Target, a stress-response A/B barrel domain-containing protein from Alphaproteobacteria: MTVQHIVMLEFNDGVDEDTRMTSLRAVEGLKDKIDGIERIESGKDFSGRAGEFTHAVIVTMRDREVLSAYGPHPAHKEVQGLLGPVVKTLWVIDFEPS

Starting nanobody (VHH): EVQLVESGGGLVQPGGSLRLSCAASGFETPILMMAWYRQAPGKGRELVAGITIFDSTLKADSVKGRFTISRDNAKNTLYLQMNSLRPEDTAVYYCAAIDEDFELGGPFDHWGQGTLVTVSS

The site is mostly helical. It spans the target's Pro74 to Gly84, the following loop and strand through Leu90, and a neighbouring patch from Asp16 to Ala26. Residues are numbered sequentially along each chain, without an antibody numbering scheme. All structures and effects described here are computed, and none has been measured.

## Variant 1: F102S

F102S, in CDR3, is expected to hurt badly. The binder's Phe102 rests against target Gly84, and with serine the complex cannot be modelled reliably. Glycine leaves the backbone exposed, and a broad ring probably covers it in a way that a small polar side chain cannot. The starting design remains the current lead.

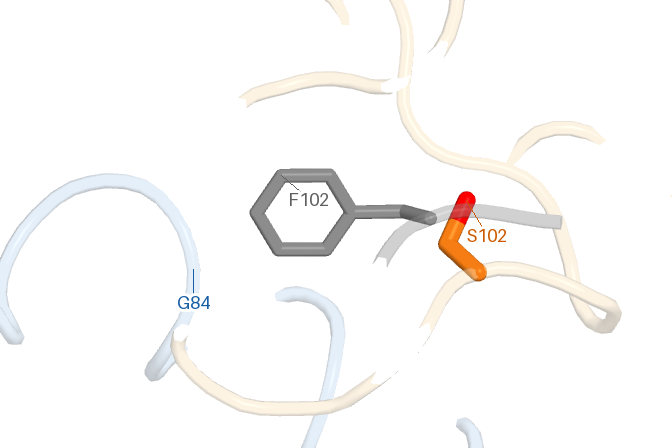
F102S beside target Gly84, with the old side chain in gray, the new one in orange and the target in blue. In every panel, a dashed line is a polar contact in that particular model; a bond that most other predictions lack is treated as absent in the text.

## Variant 2: L58Y

In CDR2, L58Y is expected to hurt severely. Leu58 sits among the target's Thr19, Thr22 and Leu82, bridging two helical stretches, whereas the tyrosine variant has no dependable placement. The space may be too tight for a long, rigid ring with a polar tip.

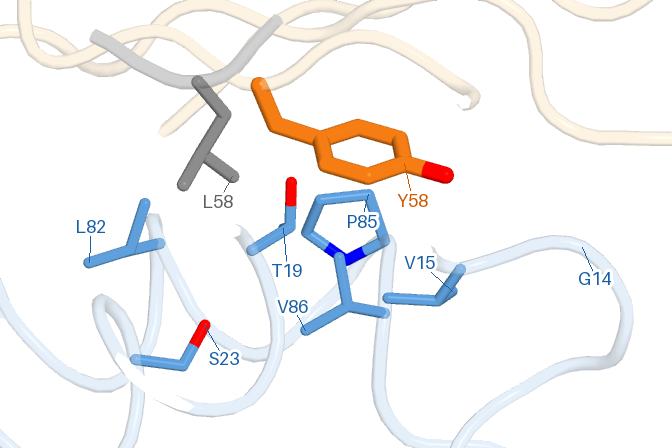
L58Y with nearby target residues, including Thr19, Ser23, Leu82 and Pro85.

## Variant 3: G105S

The CDR3 mutation G105S is expected to hurt. Gly105 only grazes target Val87, Lys88 and Leu90, yet serine leaves the binding geometry uncertain. The loop may need glycine's backbone freedom, or may lack room for a side chain.

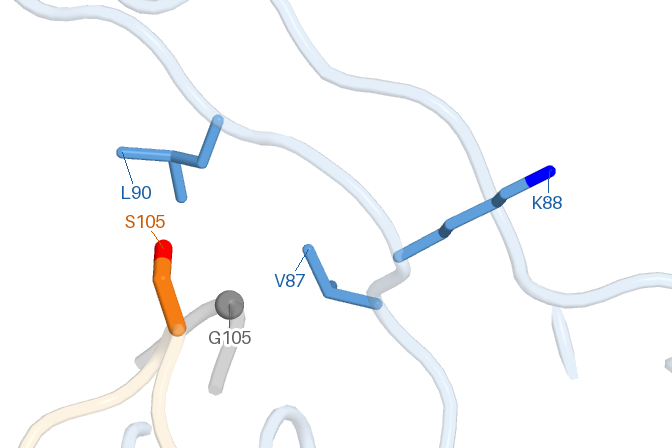
G105S beside target Val87, Lys88 and Leu90.

## Variant 4: T52V

T52V, in CDR2, is expected to hurt a great deal. Thr52 hydrogen-bonds to target Glu78 and lies against both it and Leu82. Valine has nearly the same shape but yields no convincing complex, which points to the missing hydroxyl as the cause.

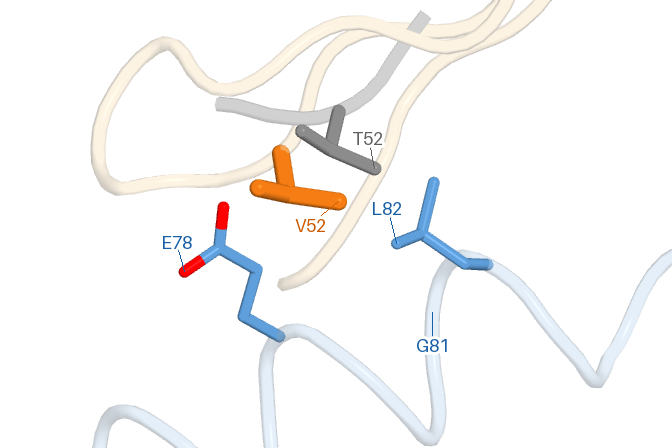
T52V with target Glu78, Gly81 and Leu82.

## Variant 5: K59N

Changing CDR2 with K59N is expected to hurt. Lys59 makes a backbone hydrogen bond with target Thr19, and the variant cannot be placed with confidence. Asparagine could in principle keep such a bond, so the contact does not explain the loss.

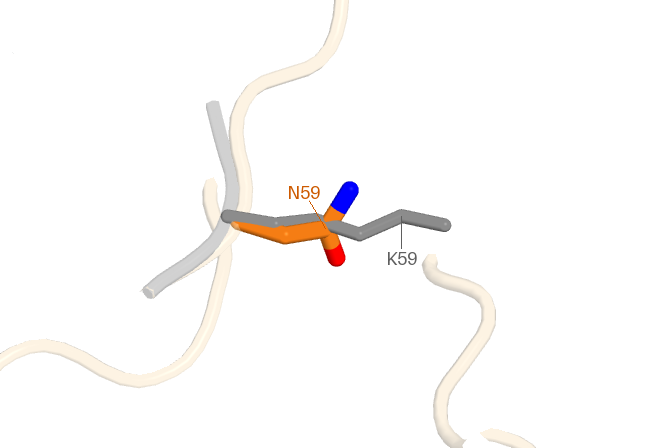
K59N, with the variant laid onto the earlier design's pose and no target residue close enough to draw.

## Variant 6: D55G

D55G, in CDR2, is expected to help, and it becomes the current lead. Asp55 has no stable partner, while Gly55 just brushes target Glu78. Elsewhere, the binder's Ile98 shifts from target Gly81 to Gly84, and its Ser56 loses contact with target Leu82. These small changes offer little explanation. Removing a negative charge from a loop that faces a glutamate may matter, or glycine may ease the turn.

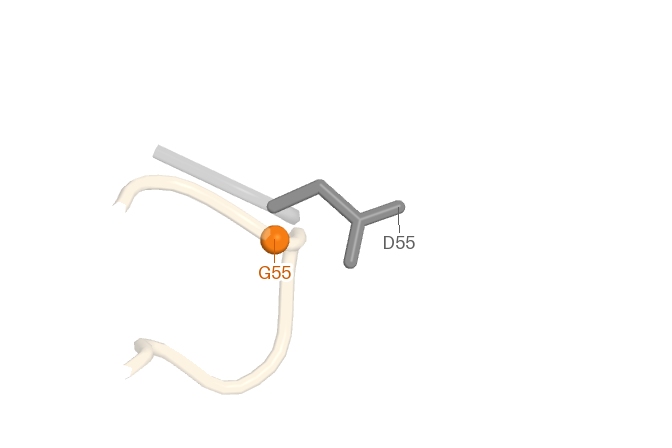
D55G, with no target residue near enough to be shown.

## Variant 7: I98E

Against the new lead, I98E in CDR3 is expected to hurt sharply. Ile98 covers target Gly84, and glutamate gives no trustworthy arrangement of the two proteins. A carboxylate here would probably shed water without gaining a compensating partner.

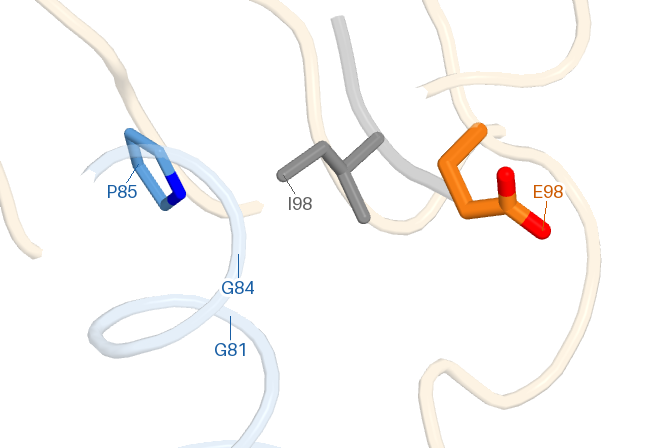
I98E near target Gly81, Gly84 and Pro85.

## Variant 8: L32F

The CDR1 mutation L32F is expected to hurt greatly. Leu32 leans on target Lys77, but with phenylalanine the model finds no clear fit. Both side chains are hydrophobic, so the ring's size or shape is the likelier problem.

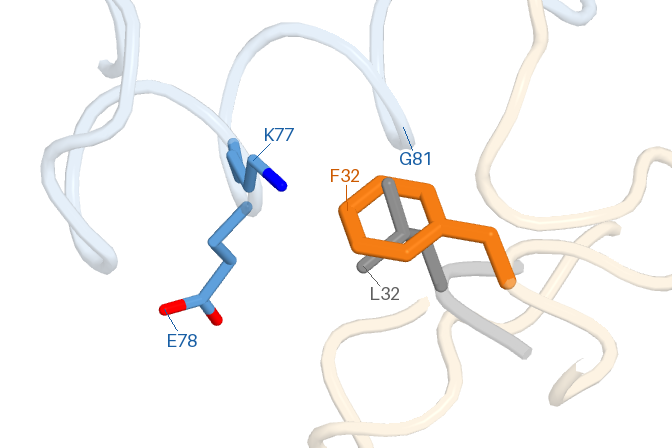
L32F alongside target Lys77, Glu78 and Gly81.

## Variant 9: T52S

T52S is expected to make little difference. Serine keeps the hydrogen bond to target Glu78 and the packing against Glu78 and Leu82. The binder also gains contacts from Ser56 to target Leu82 and from Leu58 to target Thr22. Together with T52V, this suggests that the hydroxyl matters and the methyl group is dispensable. The current lead keeps Thr52.

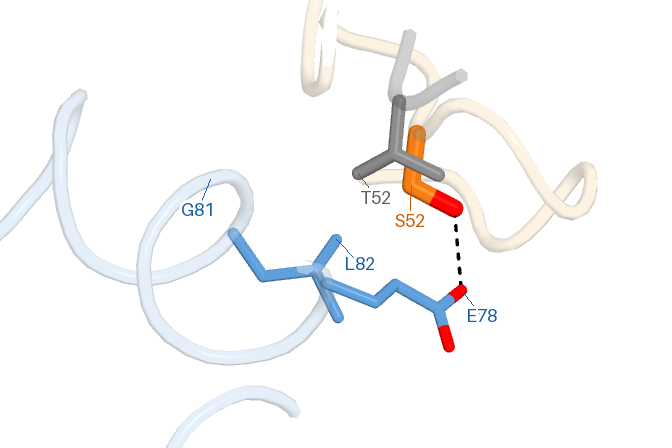
T52S facing target Glu78, Gly81 and Leu82.

## Variant 10: T52N

At the same position, T52N is expected to hurt heavily. No reliable complex emerges to replace the one in which Thr52 bonds to target Glu78. Asparagine can donate hydrogen bonds too, but its larger amide probably puts the donor out of position.

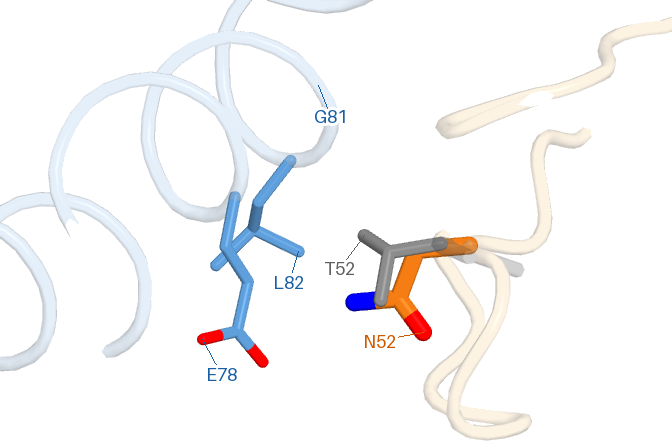
T52N next to target Glu78, Gly81 and Leu82.

## Variant 11: I98H

I98H is expected to hurt badly. With histidine replacing the isoleucine over target Gly84, the binder's position is poorly defined. As with glutamate, a polar side chain seems unsuited to this spot, although the change in shape could also contribute.

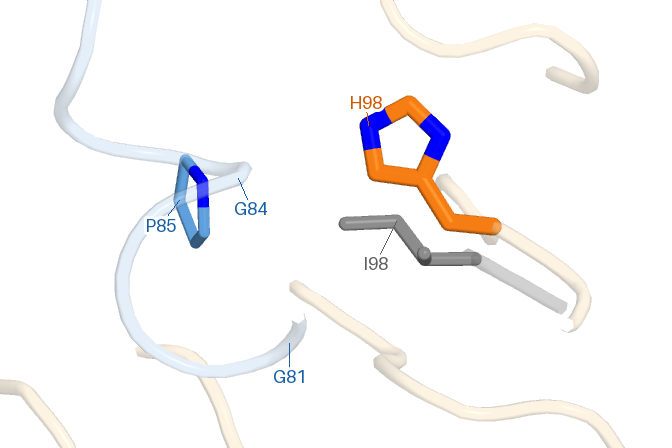
I98H with target Gly81, Gly84 and Pro85.

## Variant 12: M33L

In CDR1, M33L is expected to hurt severely. Met33 lies across target Gly81, Leu82 and Pro85, and the leucine variant has no convincing fit. Hydrophobicity alone appears insufficient: the slender, flexible methionine may reach where a shorter, branched chain cannot.

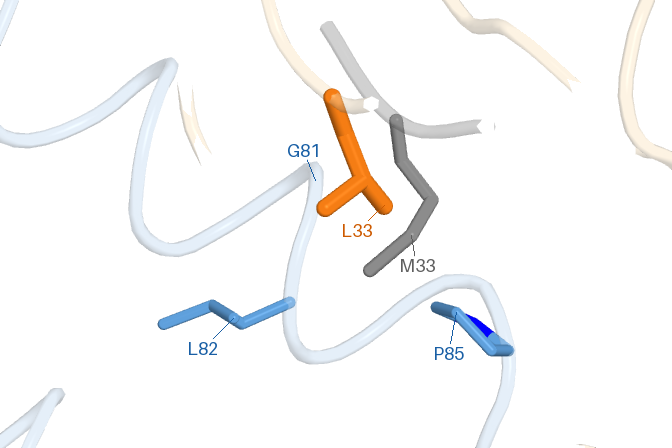
M33L beside target Gly81, Leu82 and Pro85.

## Variant 13: F108L

The CDR3 mutation F108L is expected to help, and it joins D55G in the current lead. Phe108 presses on target Gly84 and Pro85, while Leu108 only skims Gly84. Target Pro85 gains contact with the binder's Ile98 and loses it with the binder's Leu58. Since direct contact at position 108 shrinks, the benefit may come from letting neighbouring side chains settle.

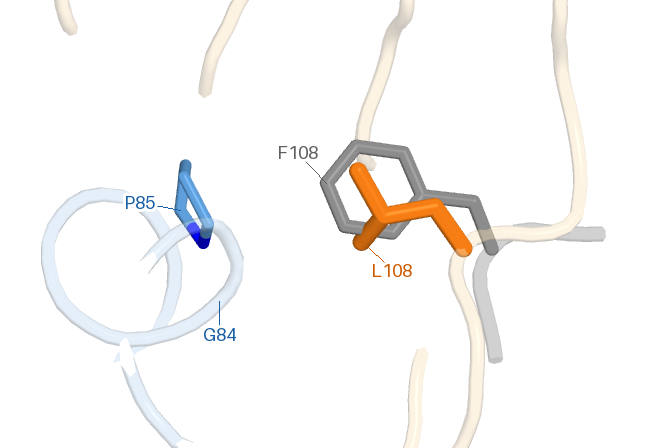
F108L near target Gly84 and Pro85.

## Variant 14: F102Y

F102Y is expected to be neutral and is not carried forward. Tyrosine covers target Gly84 as phenylalanine does, though the binder's Leu104 loses contact with target Gln80. Set beside F102S, this suggests that the ring is the useful feature and an added hydroxyl is tolerated.

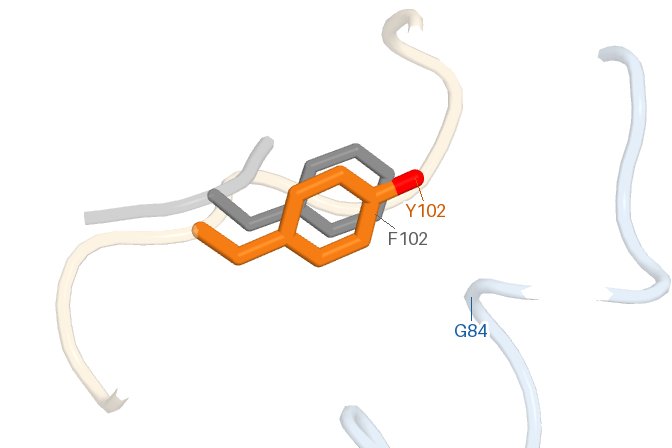
F102Y next to target Gly84.

## Variant 15: L32I

Little change is expected from L32I. The residue's contact moves from target Lys77 to Gly81, and the binder's Glu100 loses its packing and salt bridge with Lys77. Either that bridge contributes little or the new contact offsets it. The current lead retains Leu32.

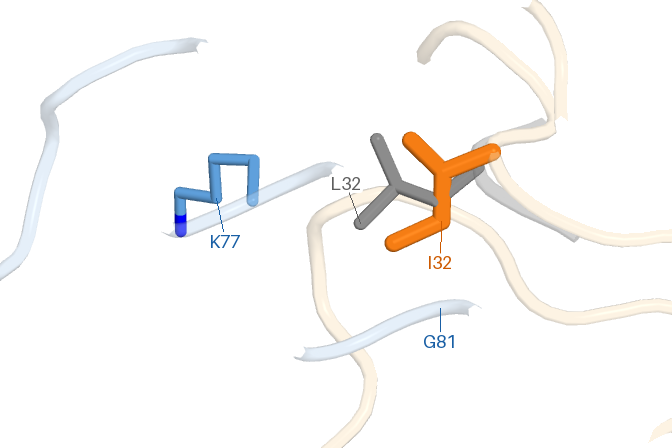
L32I with target Lys77 and Gly81.

## Variant 16: M33N

M33N is expected to hurt a great deal. Without methionine spanning target Gly81, Leu82 and Pro85, the complex is again uncertain. Asparagine is polar and, like leucine, shorter and branched, which fits a need for a long nonpolar chain.

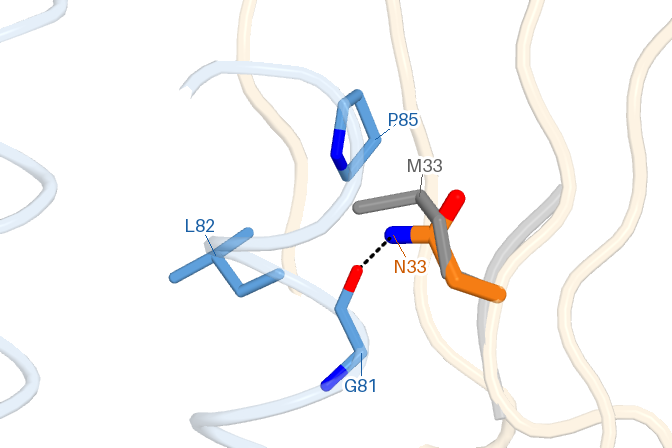
M33N near target Gly81, Leu82 and Pro85.

## Variant 17: L108T

Compared with the current lead, L108T is expected to hurt. Threonine gives up leucine's light touch on target Gly84 and makes no lasting contact of its own, while the binder's Leu104 loses target Gln80. A medium-sized hydrophobic residue may support CDR3 better than either a bulky ring or a small polar group.

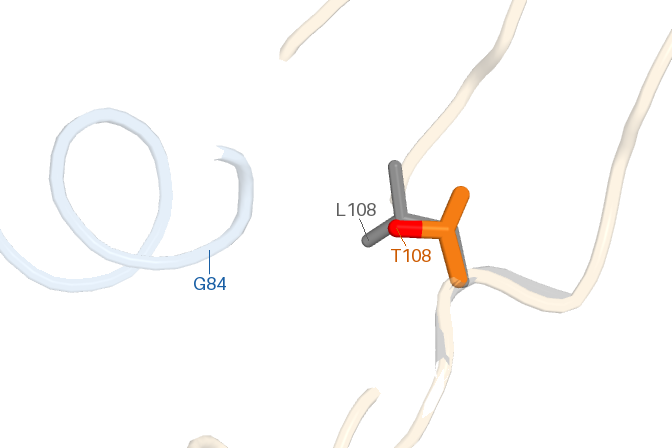
L108T beside target Gly84.

## Variant 18: G105S

Now combined with D55G/F108L, G105S is expected to hurt severely. Gly105 lightly contacts the target from Val87 through Leu90, but serine grazes only Leu90. A side chain may push the loop away from this stretch, consistent with the mutation being unfavourable in both backgrounds.

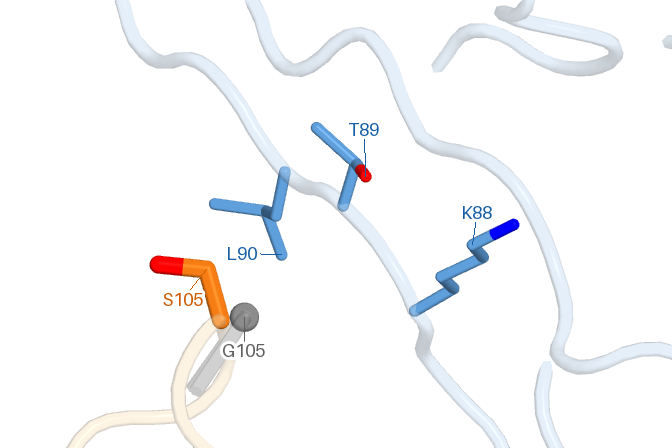
G105S with target Lys88, Thr89 and Leu90.

## Variant 19: S56I

S56I, in CDR2, is expected to help and is added to the current lead. Serine's hydrogen bond to target Glu78 gives way to isoleucine packing against Glu78 and Leu82. Target Glu78 also gains contact with the binder's Ile53 and a hydrogen bond from the backbone of its Phe54, while the binder's Leu104 loses target Gln80. The gain probably comes from better nonpolar coverage while the carboxylate stays hydrogen-bonded.

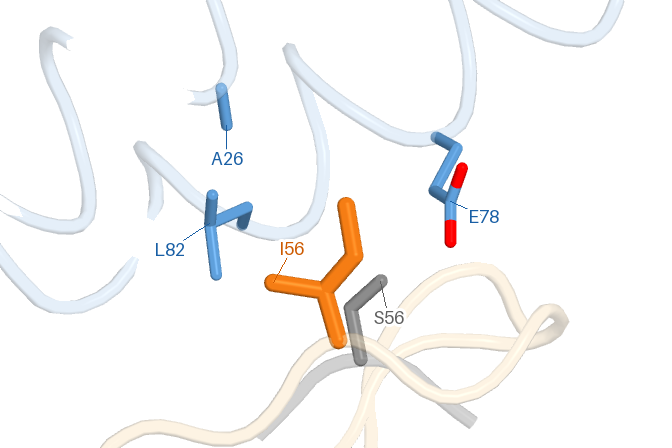
S56I among target Ala26, Glu78 and Leu82.

## The resulting design

The best design carries D55G/S56I/F108L. It has a confidently modelled interface and is predicted to be far better than the start.

Final sequence: EVQLVESGGGLVQPGGSLRLSCAASGFETPILMMAWYRQAPGKGRELVAGITIFGITLKADSVKGRFTISRDNAKNTLYLQMNSLRPEDTAVYYCAAIDEDFELGGPLDHWGQGTLVTVSS

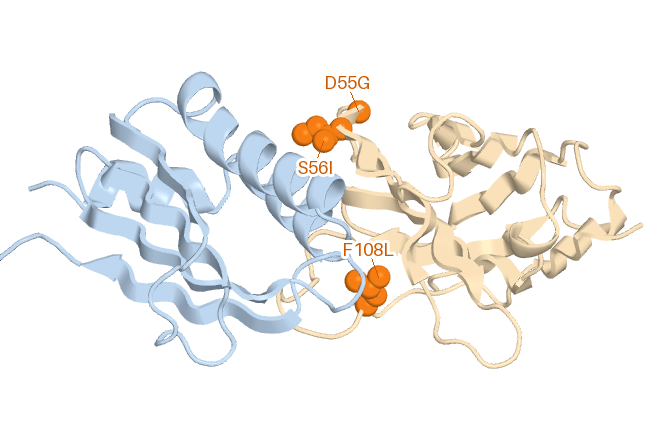
The whole final complex, with the target in pale blue, the binder in pale orange and the side chains that differ from the start as orange spheres.

## What the predictions favor

The predictions favor nonpolar cover over the target's Gly81, Leu82, Gly84 and Pro85. On the binder, that means methionine at 33, isoleucine at 56 and 98, leucine at 58, and phenylalanine or tyrosine at 102. Leucine or isoleucine suits position 32, and leucine is the best residue tried at 108.

The main polar anchor appears to be target Glu78, best met by a small hydroxyl side chain, threonine or serine, at binder position 52. Glycine is preferred at binder positions 55 and 105, and lysine over asparagine at 59.

The final model also has salt bridges from the binder's Lys64 and Glu100 to target Asp18 and Lys77, respectively. The binder's Leu47 rests on target Pro85, and its Leu104 on target Leu83 and Leu90. Its Asp61 makes a backbone hydrogen bond with target Asp16 but lies near the like charges of target Asp16 and Asp18. None of these binder positions is varied here, so their importance remains open.

The predictions argue against aromatic bulk at binder positions 32 and 58, shorter branched chains at 33, polar or charged residues at 98, and small polar ones at 102 and 108. They also disfavor removing the hydroxyl at 52 or adding a side chain at 105.